Side-chain substitutions in a minibinder against an ArsR family regulator

The target was an ArsR family transcriptional regulator, or possibly one domain of it, from an unclassified Microbacterium. The site was a largely helical surface towards its C-terminus, together with neighbouring loops. All structures and binding outcomes here were computed rather than measured, with designs judged by a model's interface score.

Target sequence: MSDLDSLRATAHPIRLRLLSLTTGAAMSAAEAARDLGVSQASASYHFRVLERAGLVRVVEVVKVRGGEAKRYRHESSAQPFDVDAPHERLPLEDRQLYVEALVDELRRRSALRIDGPALSTDAELWIAPELWRRVVHHIGQATTVLHAGAQRPRTPGTVPVSMTLSMFPLRKP

Starting 63-residue binder: MTAEELLAELRRELEKYGTPKQVKNYSELLEAAYRALRRRGMSEEKVFAFLRDMANRYIALIR

In silico complex, binder last:
Amino acid sequence: MSDLDSLRATAHPIRLRLLSLTTGAAMSAAEAARDLGVSQASASYHFRVLERAGLVRVVEVVKVRGGEAKRYRHESSAQPFDVDAPHERLPLEDRQLYVEALVDELRRRSALRIDGPALSTDAELWIAPELWRRVVHHIGQATTVLHAGAQRPRTPGTVPVSMTLSMFPLRKP
Amino acid sequence: MTAEELLAELRRELEKYGTPKQVKNYSELLEAAYRALRRRGMSEEKVFAFLRDMANRYIALIR
């Protein structure tokens, strides 16, 4: 499975939402469809796209009236982050489609914001490369903890939260 | 080594460099990270390595 396959599979708002829903618990297409307000056929299609890209895995098959239901889990975002892990150079068009999906989801979630602990920041900075690497790795480790801590939606004692993060170096002018 | 022993060790390292508030907040984050990663099935050995690296990188940022 390649970085390009992962990028293309995540460049869709519904697939980003499916990855989020299945970070804390396995879900069937029917369960996810109800949560997202989409058809079961649509959720099933998108889960298959994500599964082919290796972003979700079938972790359980349960009997239901009329057959069996696959339950999917997104596991890779909770793995330890490594800033030095090898990765592919990715085409600009695919990166732009991913950014569009992130913006769509950020816009949707921003309308749901309430008071509480929050972070809002934006920057275009000139940073020594060594400092940049250290900061990216540190933040990546924190995101691993956040994803690992995710629980089934609506678990008592939990609250829904939003995080959108995209950090990258830029071409020099 | 137990999780409690590791977390105490890392807190002592944080105390060398961080303010009391930084130490308290980050020690609580390390403890939460342990529980979350263990709940997801990561081996205790791997969790210990992750927590050591996480603490060391935080210390490098705050000096």
């Amino acid at each position: 499975m390649s970085d390009l396959d992962s990028l293309r599979a995540t460049a869709h708002p519904i697939r980003l939402r499916l990855l989020s829903l299945t970070t804390g618990a396995a879900m069937s297409a029917a369960e996810a469809a109800r949560d997202l307000g989409v058809s079961q056929a649509s959720a099933s299609y998108h889960f298959r796209v994500l599964e082919r890209a290796g972003l979700v895995r079938v972790v359980e098959v349960v009997k239901v009236r009329g057959g069996e239901a696959k339950r999917y889990r997104h596991e890779s975002s909770a793995q330890p982050f490594d800033v030095d892990a090898p990765h592919e150079r990715l085409p600009l068009e695919d990166r732009q489609l991913y950014v569009e999906a992130l913006v769509d989801e950020l816009r949707r979630r921003s309308a749901l914001r309430i008071d509480g602990p929050a972070l809002s920041t934006d920057a275009e900075l000139w940073i020594a490369p060594e400092l940049w690497r250290r900061v990216v790795h540190h933040i990546g480790q924190a995101t691993t903890v956040l994803h690992a801590g995710a629980q089934r939606p609506r678990t008592p004692g939990t609250v829904p939260v939003s995080m959108t993060l995209s950090m990258f170096p830029l071409r020099k002018p | 080594m137990t999780a409690e022993e590791l977390l105490a060790e890392l807190r002592r390292e944080l105390e060398k460099y961080g303010t009391p508030k930084q130490v308290k907040n980050y020690s609580e984050l390390l403890e939460a990270a342990y529980r979350a990663l263990r709940r997801r099935g990561m081996s205790e050995e791997k969790v210990f390595a992750f927590l050591r690296d996480m603490a060391n990188r935080y210390i490098a940022l705050i000096r």

Each step altered the binder and was compared with the reference, the best design up to that point. The first reference was the starting binder, which the model could not place reliably on the target.

Step 1. Arg40→Val/Arg57→His left predicted affinity essentially unchanged. With two positive charges removed, Val40 in binder helix 2 lay against target Ala148, and His57 in helix 3 against target His137. These contacts brought no clear advantage, and the reference stood.

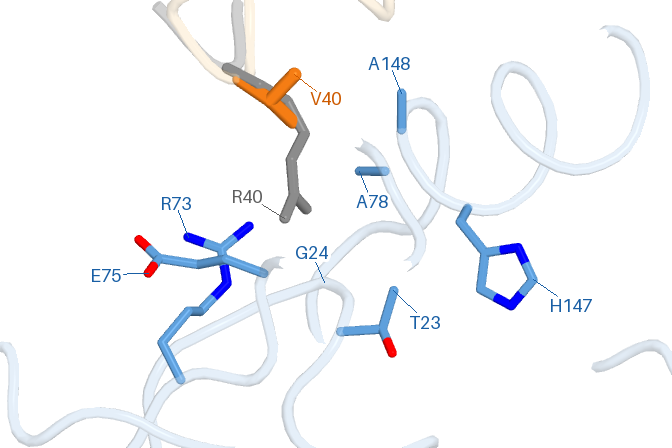
Arg40→Val near target Ala78, His147 and Ala148, with the old side chain gray, the new one orange and target residues blue. Only one of the repeated predictions is pictured each time, with dashes for its possible hydrogen bonds; the text counts only contacts that most of the models share.

Step 2. Ala36→Tyr was predicted to bind worse and was discarded. It put a large ring in place of a methyl group on helix 2, but neither design had a dependable pose from which to explain the decline.

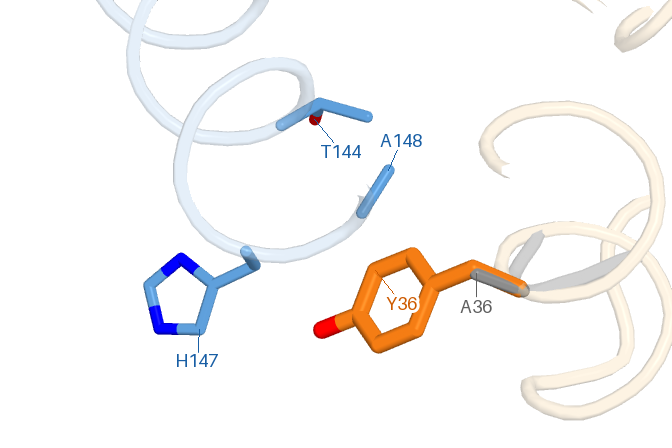
Ala36→Tyr near target Thr144, His147 and Ala148, with the old binder overlaid on the new pose.

Step 3. Ala60→Trp was predicted to be tolerated, without benefit. The bulky indole near the end of helix 3 did not settle the binder's placement, and it was not kept.

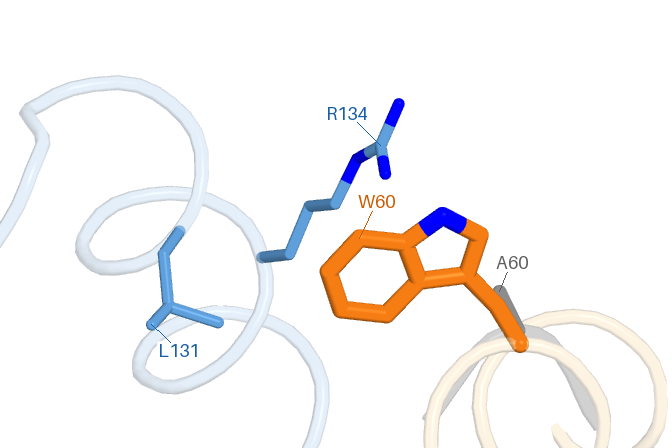
Ala60→Trp near target Leu131 and Arg134.

Step 4. Arg40→Trp was about level with the reference by the score. Trading a charge for an aromatic surface on helix 2 left the binding mode unresolved, and arginine stayed.

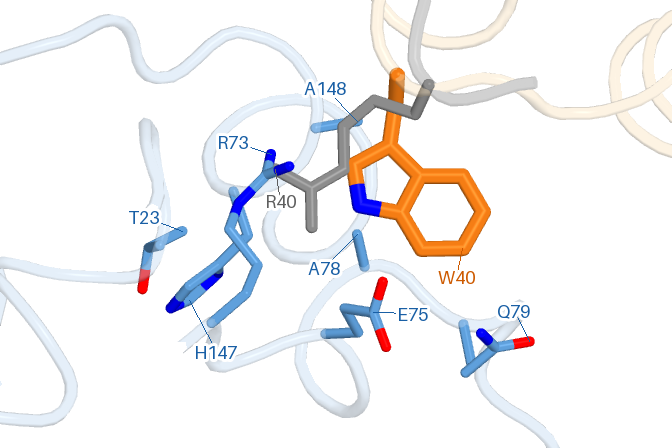
Arg40→Trp near target Arg73, Ala78 and Ala148.

Step 5. Leu37→Tyr made no appreciable difference to predicted affinity. The larger, hydroxyl-bearing side chain on helix 2 established no reliable contacts and was not adopted.

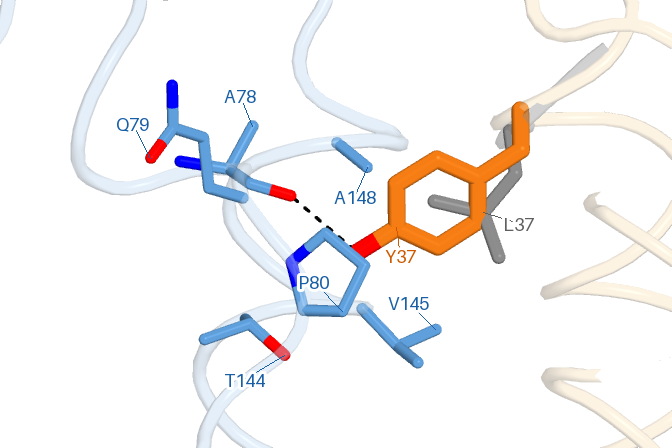
Leu37→Tyr near target Pro80, Thr144, Val145 and Ala148.

Step 6. Leu37→Pro/Arg40→Trp was inferior by the score and was dropped. The pose remained uncertain. Since Trp40 alone had been neutral, suspicion fell on the proline, which lacks the backbone amide hydrogen needed within a helix.

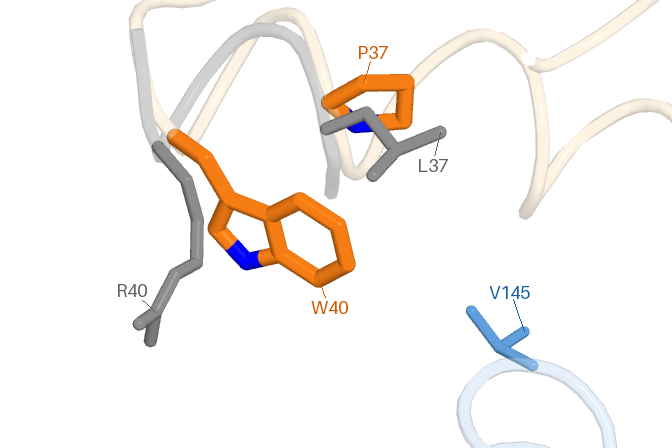
Leu37→Pro/Arg40→Trp with target Val145, the old binder overlaid on the new pose.

Step 7. With Ala33→Asp, predicted affinity fell, and alanine was retained. Aspartate is charged and favors helices less than alanine does, but without a trustworthy pose the cause remained open.

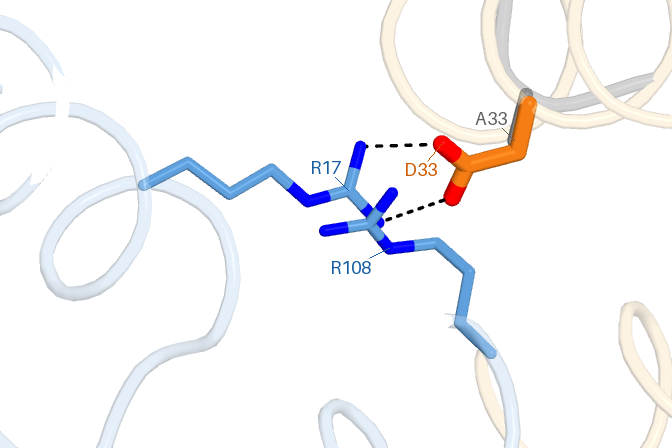
Ala33→Asp near target Arg17 and Arg108, with the old binder overlaid on the new pose.

Step 8. Leu29→Thr/Ala36→Arg was predicted to be damaging and was set aside. Both substitutions made helix 2 more polar, but no credible contacts were available to apportion the loss.

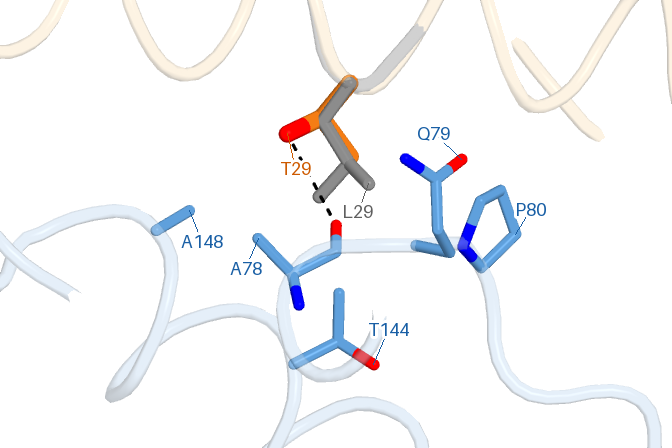
Leu29→Thr with target Pro80, Thr144 and Ala148, the old binder overlaid on the new pose.

Step 9. Arg57→Ser was predicted to bind better and became the reference. The binder now had a defined pose, with Ser57 on helix 3 hydrogen-bonded to target Gln141. A short, neutral side chain plausibly fitted where a long, positive one had not, close to target Arg134 and two histidines.

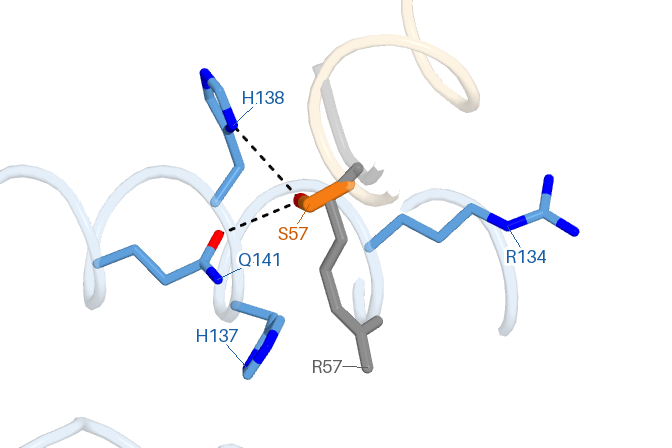
Arg57→Ser near target Arg134, His137, His138 and Gln141.

Step 10. Phe50→Tyr/Leu61→Ala was far inferior by the score and was rejected. On helix 3, Phe50 had rested against target Pro80, Gln141, Thr144 and Val145, and Leu61 against target His138. Adding a hydroxyl to one and truncating the other cost the binder its defined pose, although this step could not separate their effects.

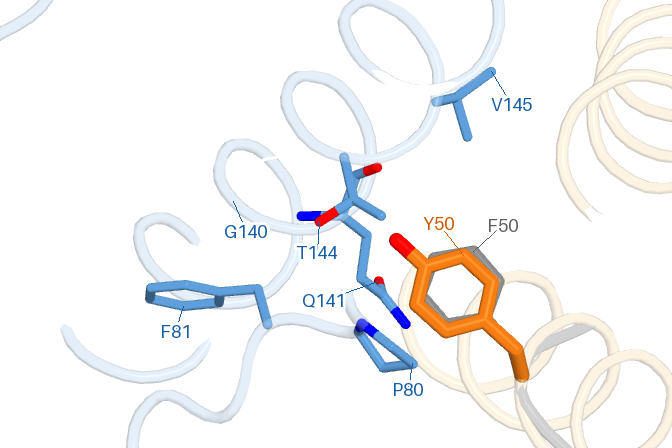
Phe50→Tyr near target Pro80, Gln141, Thr144 and Val145, with the variant overlaid on the earlier pose.

Step 11. Under Leu37→Lys/Ser57→Leu, predicted affinity fell steeply, so the reference stood. Leu37 had touched target Ala148, and Ser57 had bonded to target Gln141. The variant, which could not be placed reliably, put a charge at a nonpolar contact and a hydrocarbon at a polar one; either could have been responsible.

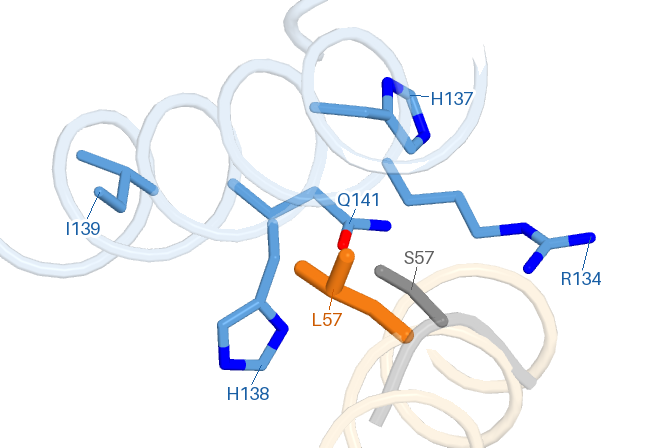
Ser57→Leu near target His137, His138 and Gln141, with the variant overlaid on the earlier pose.

Step 12. Met54→Phe/Ala60→Trp was superior by the score, and both were carried forward. On helix 3, Phe54 kept methionine's contacts with target Gln141 and Val145 and added His138 and Ala142. Ala60 had only grazed target Arg134, whereas Trp60 lay across Glu130, Leu131 and Arg134. The broader packing apparently outweighed the loss of two hydrogen bonds to Gln141, including that of Ser57, and of Arg40's contact with target Ala78. Trp60 had been neutral in step 3, but that design lacked a settled pose, so neither ring could be credited alone.

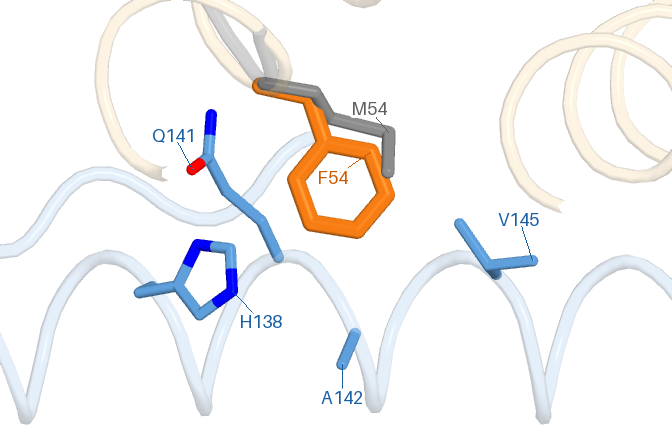
Met54→Phe near target His138, Gln141, Ala142 and Val145.

Step 13. Phe50→Tyr, now on its own, was predicted to be severely damaging and was discarded. Tyr50 still met target Pro80, Gln141 and Thr144, and gained a hydrogen bond to the Gln141 backbone. However, it lost target Val145, while binder Leu37 lost target Ala148. The snug site probably could not admit a hydroxyl without disturbing the surrounding packing.

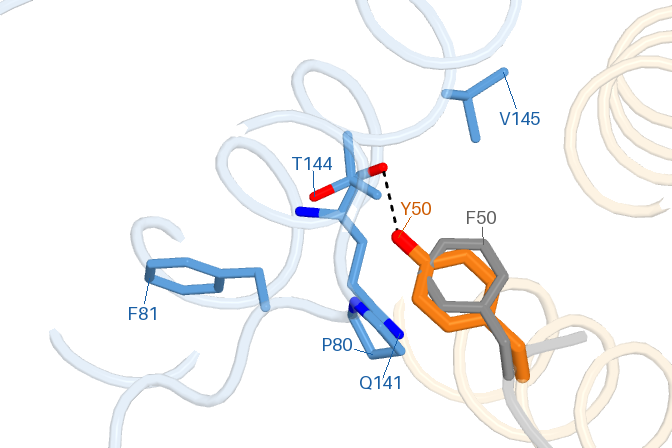
Phe50→Tyr near target Pro80, Gln141, Thr144 and Val145.

Step 14. Leu61→Glu was predicted to bind much worse, and leucine stayed. Glu61 still touched target His138, but binder Tyr26 and Ser57 lost their contacts with that histidine. Ser57 bonded to target Gln141 instead, and Arg40 regained target Ala78. A carboxylate is costly to shield from water and probably unsettled the cluster around His138.

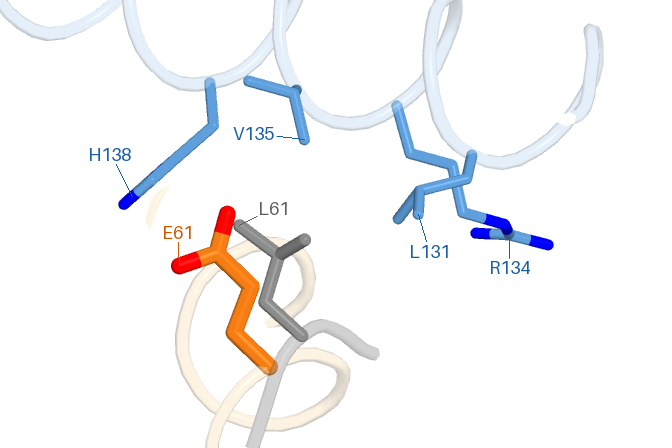
Leu61→Glu near target Leu131, Arg134, Val135 and His138.

Step 15. Leu37→Phe raised predicted affinity and gave a new reference. Leucine had reached only target Ala148, whereas the ring also covered Thr144 and Val145. Arg40 recovered target Ala78, though Phe50 gave up Thr144. The larger hydrophobe seemed to fill this patch more completely. The neutral result for tyrosine in step 5 might have reflected its hydroxyl or the unsettled pose of that design.

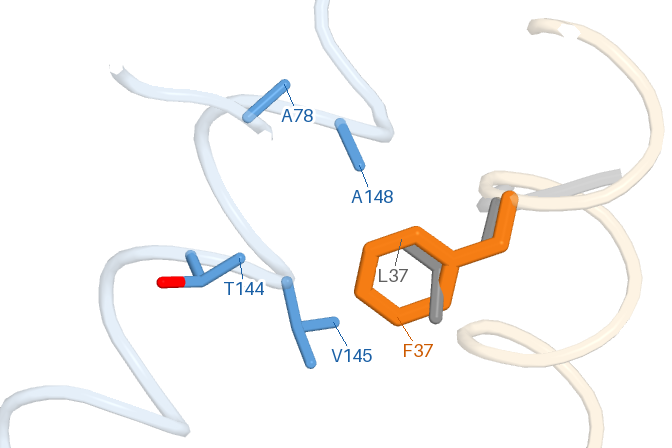
Leu37→Phe near target Ala78, Thr144, Val145 and Ala148.

Step 16. Tyr26→Phe/Val47→Thr was predicted to be advantageous, and the pair entered the reference. Phe26 on helix 2 met target His138 as tyrosine had, while position 47 on helix 3 had no persistent target contact in either form. Elsewhere, Phe50 regained target Thr144, and Trp60 renewed its contact with target Glu130. This suggested a subtle reseating, attributable to neither substitution individually.

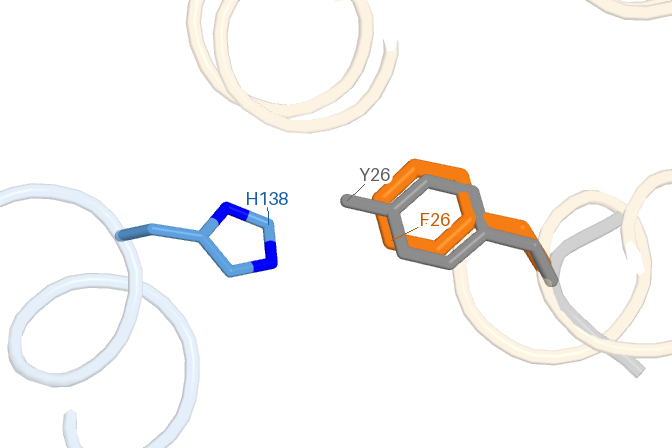
Tyr26→Phe beside target His138.

Step 17. Asp53→Thr/Phe54→Glu caused a large fall in predicted affinity and was rejected. Asp53 had hydrogen-bonded to target His137 and Gln141, and Phe54 had covered His138, Gln141, Ala142 and Val145. No dependable pose survived. Removing the polar anchor and placing a charge on a partly nonpolar surface were both plausible causes.

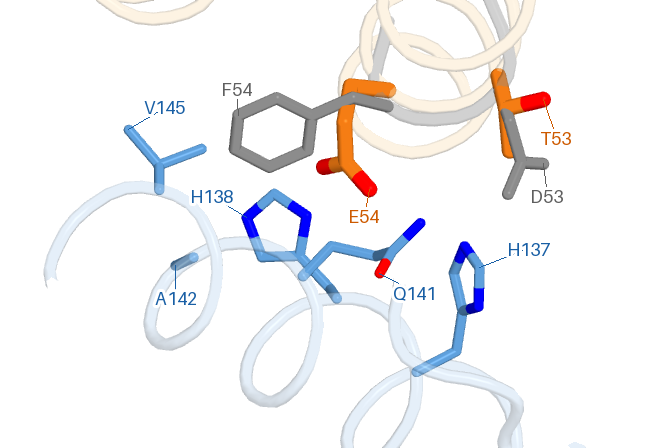
Asp53→Thr/Phe54→Glu near target His137, His138, Gln141 and Val145.

Step 18. Leu29→Pro was inferior by the score and was not kept. Leu29 had merely brushed target Val145, and proline made no lasting contact. Binder Phe26 lost target His138 and Ala33 lost Val145, while Arg40 gained hydrogen bonds to the backbone of target His147 and Ala148. This pattern suggested that proline distorted helix 2.

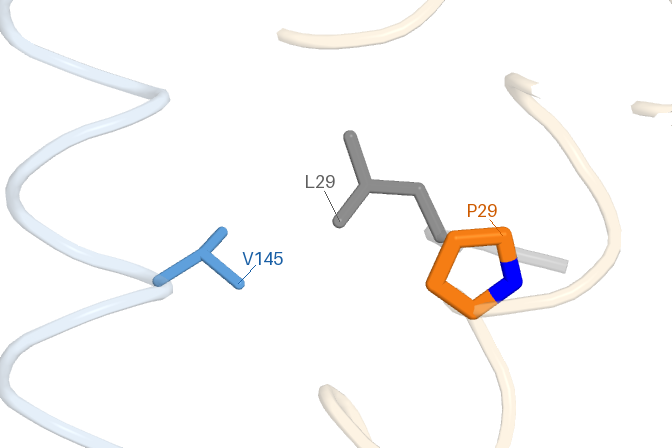
Leu29→Pro near target Val145.

The best design was that of step 16, carrying Tyr26→Phe/Leu37→Phe/Val47→Thr/Met54→Phe/Arg57→Ser/Ala60→Trp. It was predicted to bind far better than the starting binder, through a confidently modelled interface.

Final binder sequence: MTAEELLAELRRELEKYGTPKQVKNFSELLEAAYRAFRRRGMSEEKTFAFLRDFANSYIWLIR

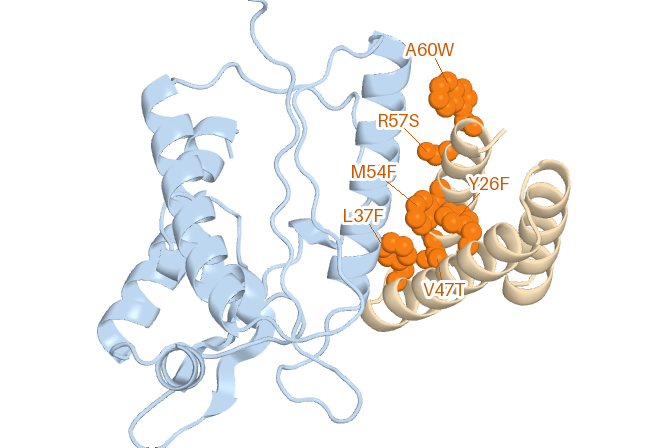
The final complex, with the target pale blue, the binder pale orange and side chains that differ from the start as orange spheres.

The predictions favored aromatic packing along the target helix from Glu130 to Ala148. Binder Phe37, Phe50 and Phe54 converged on target Val145, with Ala33 and Ala36 lying against Val145 and Ala148, respectively. Binder Phe26, Phe54, Tyr58 and Leu61 surrounded target His138, and Trp60 extended the interface to target Leu131 and Arg134.

Short polar side chains suited the positions alongside: binder Asp53 bonded to target His137 and Gln141, and Ser57 to His138. At the target's loops, binder Met42 and Lys46 met Pro80, and Lys46 also bonded to Gln79. Binder Arg40 bonded to the backbone of target Thr23, despite the like charge of target Arg73 nearby.

The predictions argued most clearly against a hydroxyl on the ring at binder position 50, an acid at 61 and proline within helix 2. Charges at 37 and 54 and leucine at 57 were also disfavored, though only in paired substitutions. Overall, they favored well-fitted nonpolar surface, and an added hydrogen bond did not make up for disrupting it.